# An antibody Fv against an Amycolatopsis HEPN domain protein

The starting design was an antibody Fv that lay across a mostly helical face of its target, the SAV-6107-like HEPN domain-containing protein from Amycolatopsis. Nothing was measured in the laboratory: every structure and every effect on binding was predicted by a model.

Target sequence, possibly a single domain: MTSVLTDNLGNTRPVPRPRPRPVTSDTLAELARLAALAELARRSSPSLMHHAILAGTSPATVAAAAQVDVAEAHIRWHEWADTAVGRDEYLRVHTAFAEAVVARHDALEEDL

Starting design: VH: EVTLKESGPALVKPTQTLTLTCTFSGFSLSELNVRIGWIRQPPGKALEWLANIDGDDNKYYNPSLKNRLTISKDTSKNQVVLTMTNMDPVDTATYYCARTRNNRLAVWGQGTMVTVSS VL: DIQMTQSPSSLSASVGDRVTITCLASEDINYEIAWYQQKPGKAPKLLIYAGSILDSGVPSRFSGSGSGTDYTLTISSLQPEDFATYYCQQGYSDVLTFGGGTKVEIK

The predicted pose of the binder on its target:
Amino acid sequence: MTSVLTDNLGNTRPVPRPRPRPVTSDTLAELARLAALAELARRSSPSLMHHAILAGTSPATVAAAAQVDVAEAHIRWHEWADTAVGRDEYLRVHTAFAEAVVARHDALEEDL
Amino acid sequence: EVTLKESGPALVKPTQTLTLTCTFSGFSLSELNVRIGWIRQPPGKALEWLANIDGDDNKYYNPSLKNRLTISKDTSKNQVVLTMTNMDPVDTATYYCARTRNNRLAVWGQGTMVTVSS
Amino acid sequence: DIQMTQSPSSLSASVGDRVTITCLASEDINYEIAWYQQKPGKAPKLLIYAGSILDSGVPSRFSGSGSGTDYTLTISSLQPEDFATYYCQQGYSDVLTFGGGTKVEIK
């Protein structure tokens, strides 16, 4: 994709491309920033799943928002919940996840 | 690294009281949803849960053995202690301590064999 | 308390076989079931918890399924290291109970 600048006389010239950054310094810094953002998202996601489900959002919807299947969402949530939520909330959200995992499995079996 | 180790006598006479100690490391009983429990297994037979204790000193007992069991903790020593009164040869078993989280037993000690005989 | 009825009590199977072990709870346990493997002279090892979640490092040939009172452990292709005794355990109640065990033996 090439863009151009047009002056008020109709002449065109290519938009200058930015110079590429040195691979060893700028690229490594960018990789580190992306890795930190991914880690933050991974650590924050289970608590958001938990509170959305307590508020009435289905586990299937929560998994879709996190771009994972519901079985993976259940595993990620459970790893966090083990140390983060009390027994009563644990059982409520666990039951919702487990039911959704069974329902997803049954739907795939029917489509065969 | 989470570890648990059982200690106590290998031989107990009938009618005596068994005292078992679980020494643990790598976690705290103050962690959410954590308990330490005791499970036994007679030779060649099924597992039988005995008792659990949590960091808030809530105690849970197998109802069939409740009047014979006492569980307690000493957090300064990272120990949980089980006593079982009026031992009988049918109580001969391997005794395990284990850490539970949300009522599953993910980490077990190696077990200690207790024989009850004259 | 909640009784767990495990079946069969023993089975014989060959390497590569699909093995199914069943536990029936005396009341609804809401997927709060765990499965353990025990080899002679060793402590039990957790395989599956919360109905269907594999514990870390457990091979994917193990799976848990079921709902309500009926739960199943499946080994999709039995391996030589899978010959052991298996136990189910409910954790829905704070009074924990185990099934009677299933000994899986080489045929």

Residues are numbered sequentially along each chain, not by an antibody convention.

The heavy chain covered the end of a target helix and the short loop after it, with heavy-chain L32, N33, R101, N102 and R104 gathered around target D82 to R87. Light-chain N30, Y31 and E32 followed the next helix, between target R87 and E99, while light-chain Y49 and I53 rested on the patch formed by target H74, I75 and H78. Each mutant was built on, and compared with, the current lead, the best design up to that point.

## 1. Heavy-chain R101E

The predicted outcome of heavy-chain R101E for engagement of the target was a large loss. The CDR-H3 arginine had rested against target D82 and T83, and with glutamate the binder could not be placed reliably. A negative charge beside D82 was probably repelled. The starting design remained the current lead.

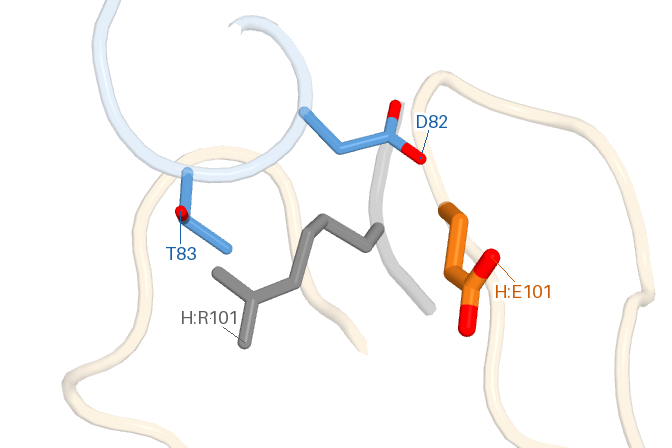
Heavy-chain R101E beside target D82 and T83, with the old side chain in gray, the new one in orange and target residues in blue. Throughout, dashed lines are the polar contacts of just the one model drawn; a bond that most other predictions lack is treated as absent in the text.

## 2. Heavy-chain N103D

Were the binder to take on heavy-chain N103D, the expected result would be a loss of binding. This CDR-H3 asparagine had only grazed target R87, and the mutant had no dependable modelled pose. So faint a contact did not explain the loss, especially since aspartate can pair with arginine. The mutation was dropped.

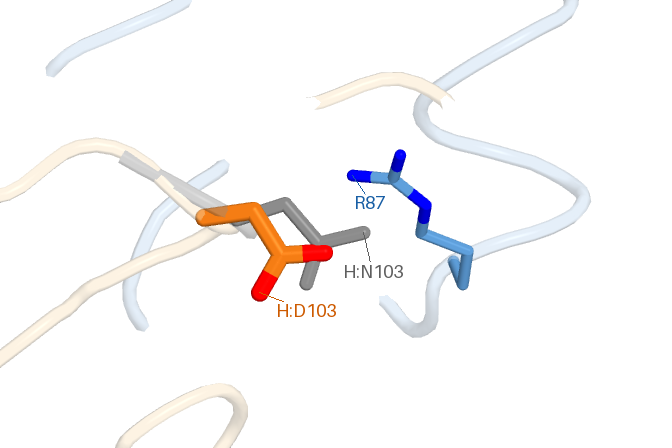
Heavy-chain N103D near target R87.

## 3. Heavy-chain N102F

Adding heavy-chain N102F was predicted to make binding much tighter. The CDR-H3 asparagine had hydrogen-bonded to target D82 and R87 and touched Y90. Phenylalanine gave up those bonds and lay against target A81, D82, R87 and Y90, while light-chain D94 gained a salt bridge to target R87.

Even charged residues offer nonpolar surface along their side chains, and burying it under a ring was probably worth more than hydrogen bonds that water could also supply. This mutant became the current lead.

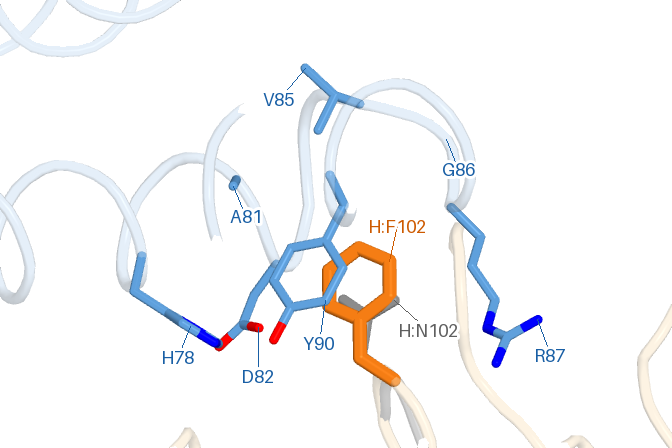
Heavy-chain N102F among target A81, D82, R87 and Y90.

## 4. Light-chain Y92N

Light-chain Y92N seemed to leave predicted affinity intact. Both residues at this CDR-L3 position hydrogen-bonded to target R87 through the backbone, which suggested that the tyrosine ring contributed little. The current lead kept its tyrosine.

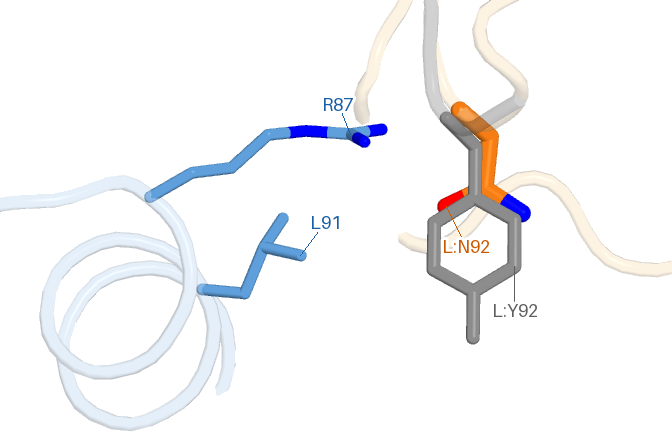
Light-chain Y92N near target R87 and L91.

## 5. Light-chain Y49F

The computed outcome of light-chain Y49F was a loss of binding. This framework residue leaned on target H78 with or without its hydroxyl, so the contacts gave no clear reason. The hydroxyl may have suited the polar surroundings of the histidine. Tyrosine was retained.

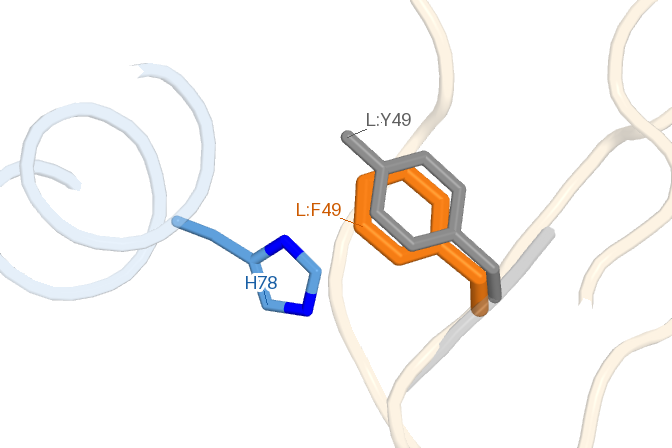
Light-chain Y49F beside target H78.

## 6. Light-chain N30K

Were the binder to take on light-chain N30K, the modelled result would be an improvement in binding. The backbone hydrogen bond from this CDR-L1 position to target H94 persisted, and no new contact accounted for the gain. Longer-range attraction between lysine and acidic target residues was one possibility. The mutation joined heavy-chain N102F in the current lead.

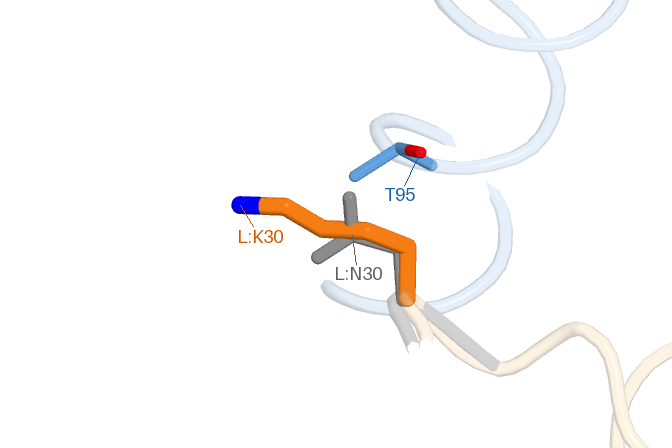
Light-chain N30K near target T95.

## 7. Light-chain K30G + I53L

Light-chain K30G + I53L seemed to diminish predicted affinity sharply. Glycine preserved the backbone bond to target H94 but removed the lysine's charge and may have loosened CDR-L1. In CDR-L2, leucine still met target H74 and H78 but lost isoleucine's contact with I75, perhaps because it branches farther from the backbone. Either mutation could have been responsible, and neither was kept.

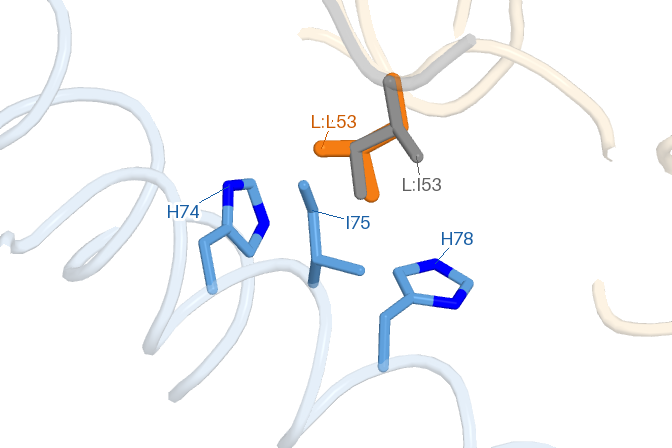
Light-chain I53L beside target H74, I75 and H78.

## 8. Heavy-chain N33K + light-chain E32Y

Heavy-chain N33K + light-chain E32Y was expected to make binding far weaker. The CDR-H1 asparagine had hydrogen-bonded to the backbone of target D82 and V85. The CDR-L1 glutamate had bonded to target Y90 and H94 while lying against both and L91. With the two replaced, no trustworthy arrangement of the complex emerged. Larger side chains plausibly disrupted these closely fitted polar sites, though their separate effects were unknown. The pair was discarded.

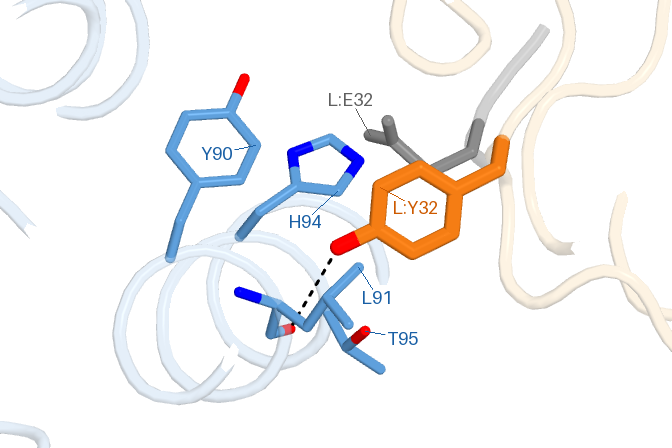
Light-chain E32Y among target Y90, L91, H94 and T95.

## 9. Heavy-chain L32T

The predicted outcome of heavy-chain L32T for engagement of the target was essentially no change. The CDR-H1 leucine had covered target T83, A84 and V85, whereas the shorter threonine reached only T83. Heavy-chain F102 also slipped off target A81. These contacts apparently mattered little, and the current lead stood.

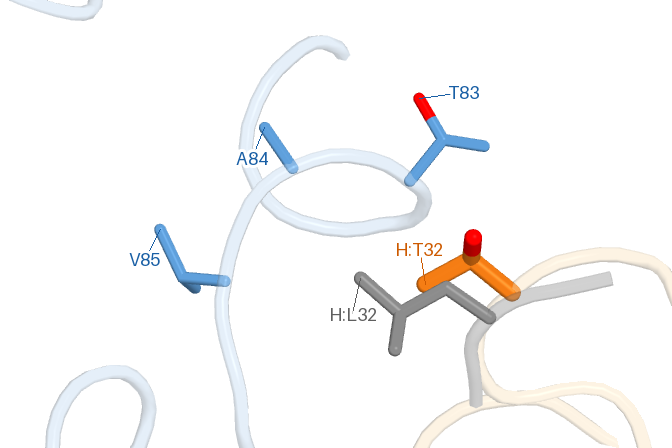
Heavy-chain L32T beside target T83, A84 and V85.

## 10. Heavy-chain R104H + light-chain Y31V

Were the binder to take on heavy-chain R104H + light-chain Y31V, the expected result would be weaker binding. The CDR-H3 arginine's salt bridge to target D82 vanished, and histidine, shorter and mostly neutral, merely brushed target H78. In CDR-L1, tyrosine had spanned target A98, E99 and V102. Valine reached only A98, while light-chain S67 picked up target V102. The broken salt bridge was a plausible cause, but this mutant alone could not establish that. Neither mutation was carried forward.

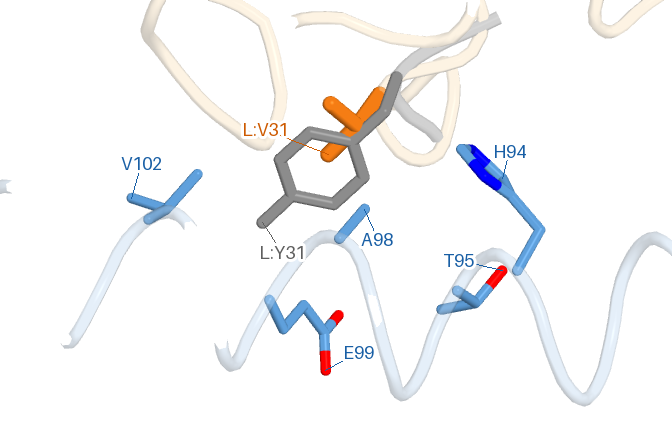
Light-chain Y31V near target A98, E99 and V102.

## 11. Heavy-chain R104Y

Adding heavy-chain R104Y was predicted to make binding much weaker. Tyrosine could not reproduce the salt bridge to target D82 and only skimmed target H78. Heavy-chain R101 took over the pairing with D82, while heavy-chain F102 gained contact with target H78 and lost it with R87. The substitute bridge did not rescue the mutant, suggesting that the original arginine also helped position CDR-H3. It stayed in the current lead.

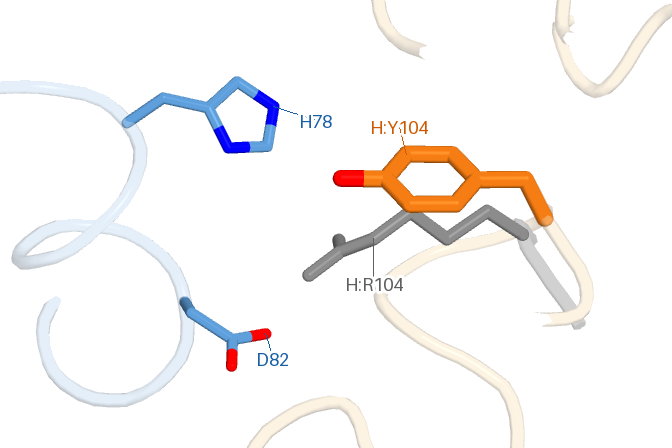
Heavy-chain R104Y near target H78 and D82.

## 12. Light-chain D94G

Light-chain D94G seemed to diminish modelled affinity. The CDR-L3 aspartate had formed a salt bridge with target R87, whereas glycine made no lasting contact, and heavy-chain F102 lost touch with target A81. Removing the charge pair was the likeliest cause, perhaps compounded by a more flexible loop. Aspartate was retained.

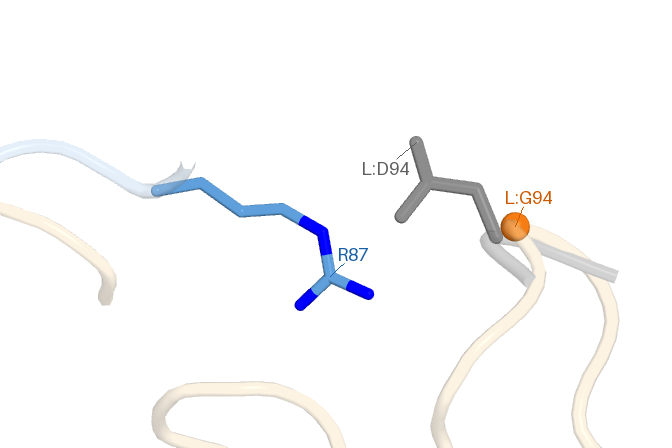
Light-chain D94G beside target R87.

## 13. Heavy-chain R35G + light-chain Y31A

The computed outcome of heavy-chain R35G + light-chain Y31A was little change in binding. Neither arginine nor glycine at the CDR-H1 position made a persistent target contact. In CDR-L1, alanine surrendered the tyrosine's packing on target A98, E99 and V102 and only grazed H94 and A98. Light-chain S67 gained target V102, and heavy-chain F102 lost target A81. Both large side chains appeared dispensable, unless their effects had cancelled. The current lead was unchanged.

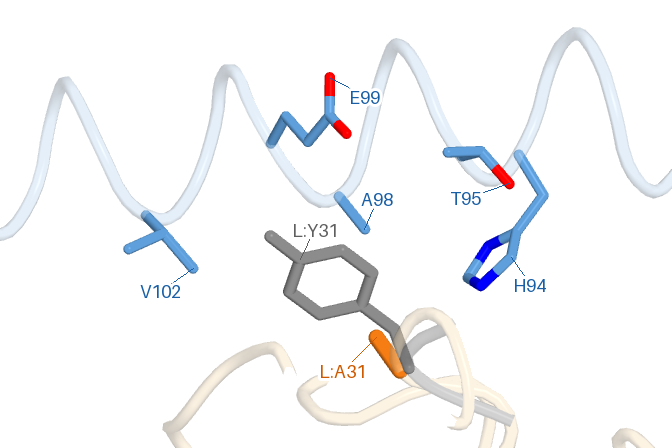
Light-chain Y31A near target H94, A98, E99 and V102.

## 14. Light-chain Y31V

Were the binder to take on light-chain Y31V alone, predicted binding would stay about the same. Valine again kept target A98 and gave up E99 and V102, with light-chain S67 reaching the latter. The mutation was not adopted, but its neutrality pointed to heavy-chain R104H as the source of the loss in mutant 10.

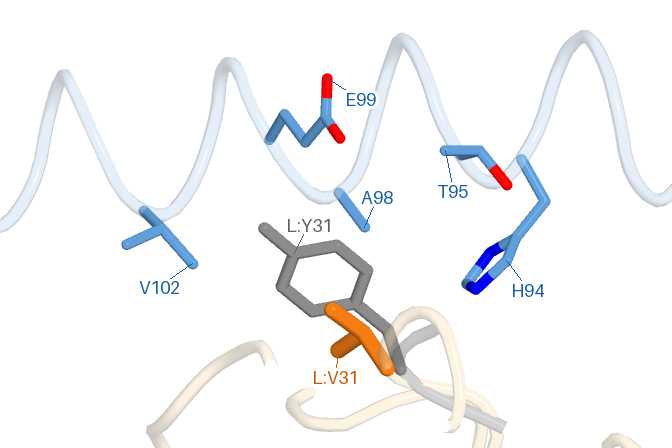
Light-chain Y31V alongside target H94, T95, A98, E99 and V102.

## 15. Light-chain Y49L + D94Q

Adding light-chain Y49L + D94Q was expected to weaken binding. Leucine preserved the contact with target H78, but neutral glutamine reduced the salt bridge with target R87 to a glancing touch. Target Y90 lost its hydrogen bond and packing with light-chain E32 and bonded to heavy-chain R104 instead, while heavy-chain F102 left target A81. Both mutated positions had already proved sensitive, so either could have contributed. The pair was set aside.

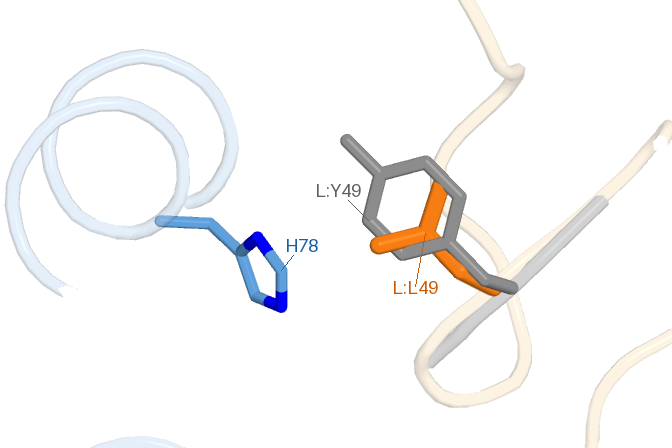
Light-chain Y49L beside target H78.

## 16. Heavy-chain F102Y

Heavy-chain F102Y seemed to lower predicted affinity. Tyrosine kept the ring's contacts with target A81, D82, R87 and Y90, added H78, and hydrogen-bonded to the backbone of target A81 and V85. These richer contacts did not explain the loss. Stripping water from the hydroxyl, or fitting it into a tight space, may have cost more than its bonds returned. Phenylalanine stayed.

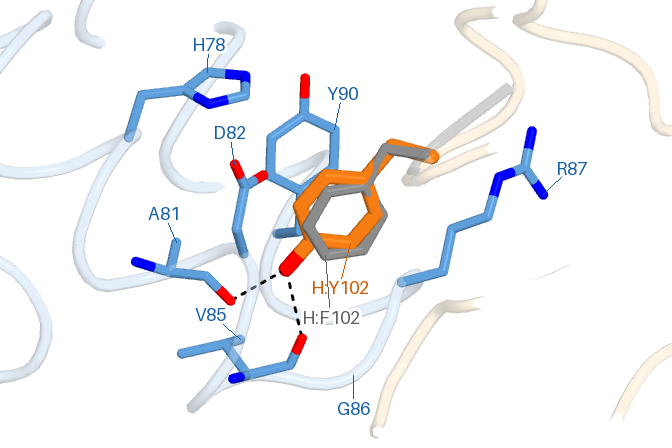
Heavy-chain F102Y among target H78, A81, D82, V85, R87 and Y90.

## 17. Light-chain Y31A + G51F

The predicted outcome of light-chain Y31A + G51F for engagement of the target was an improvement. Alanine gave up the tyrosine's contacts with target A98, E99 and V102 and made a backbone hydrogen bond to target H94. In CDR-L2, where glycine had made no lasting contact, phenylalanine lay across target H74, A98, V101 and V102.

In effect, an aromatic ring moved from one loop to another, where it probably covered this largely nonpolar patch better. The small alanine may have made room for it. Since G51F was never tried alone, the gain belonged to the pair, which entered the current lead.

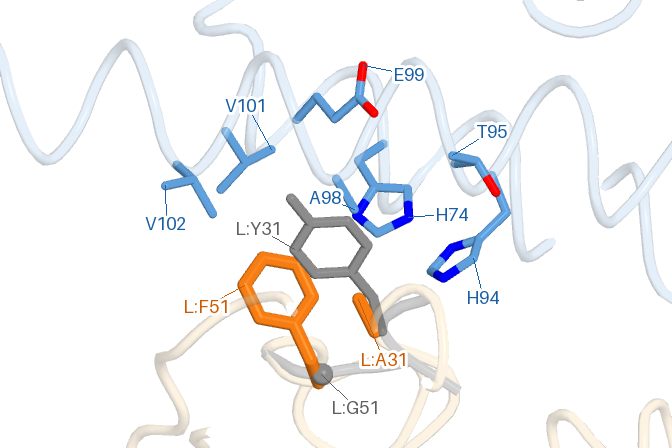
Light-chain Y31A + G51F near target H74, H94, A98, V101 and V102.

## 18. Heavy-chain F102N + light-chain I53F

Were the binder to take on heavy-chain F102N + light-chain I53F, the modelled result would be a large loss of binding. Asparagine recovered its hydrogen bonds to target D82 and R87 but packed only against Y90. Light-chain F53 met target H74, I75 and H78 as isoleucine had, although light-chain F51 lost H74. New contacts from heavy-chain R101 to target T83 and from light-chain K30 to target T95 did not compensate. Undoing mutant 3 probably hurt, but the share due to I53F was unknown. Both mutations were rejected.

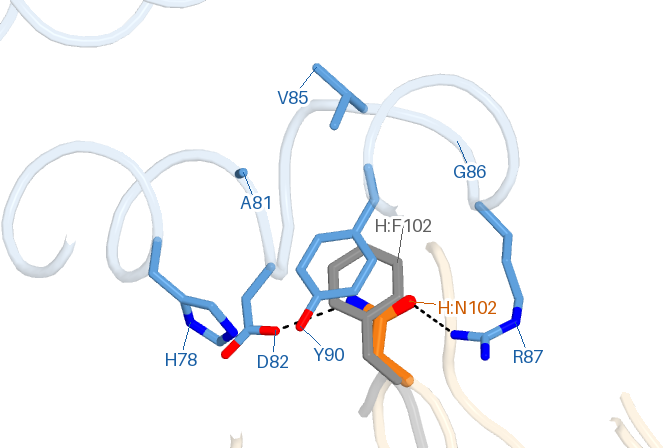
Heavy-chain F102N among target A81, D82, R87 and Y90.

## The final design and what the target favored

The best design was mutant 17, carrying heavy-chain N102F and light-chain N30K + Y31A + G51F. It was predicted to bind far better than the starting design, and its interface was modelled with confidence.

Final design: VH: EVTLKESGPALVKPTQTLTLTCTFSGFSLSELNVRIGWIRQPPGKALEWLANIDGDDNKYYNPSLKNRLTISKDTSKNQVVLTMTNMDPVDTATYYCARTRFNRLAVWGQGTMVTVSS VL: DIQMTQSPSSLSASVGDRVTITCLASEDIKAEIAWYQQKPGKAPKLLIYAFSILDSGVPSRFSGSGSGTDYTLTISSLQPEDFATYYCQQGYSDVLTFGGGTKVEIK

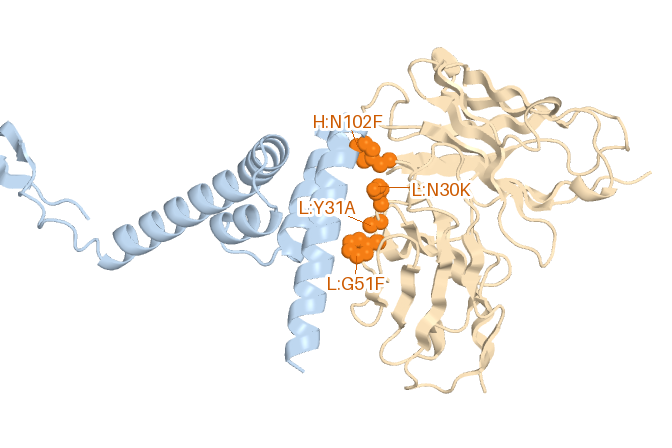
The whole final complex, with the target in pale blue, the binder in pale orange and side chains that differ from the start as orange spheres.

The predictions favored nonpolar rings at two sites. At heavy-chain 102, phenylalanine suited the surface formed by target A81, D82, R87 and Y90 better than asparagine or tyrosine did. At light-chain 51, phenylalanine paired with alanine at light-chain 31 covered target H74, A98, V101 and V102.

Around these rings, the predictions favored complementary charges: heavy-chain R104 against target D82 and light-chain D94 against target R87. They also preferred lysine at light-chain 30 and tyrosine at light-chain 49, for reasons the contacts left open. The hydrogen bonds of heavy-chain N33 and light-chain E32 and the packing of light-chain I53 appeared worth preserving, though that evidence came only from double mutants. Heavy-chain 32 and light-chain 31 and 92 tolerated smaller side chains.

The changes to avoid, by these predictions, were acidic residues at heavy-chain 101 or 103, removal of either salt bridge, and polar groups at heavy-chain 102, even when they formed additional hydrogen bonds.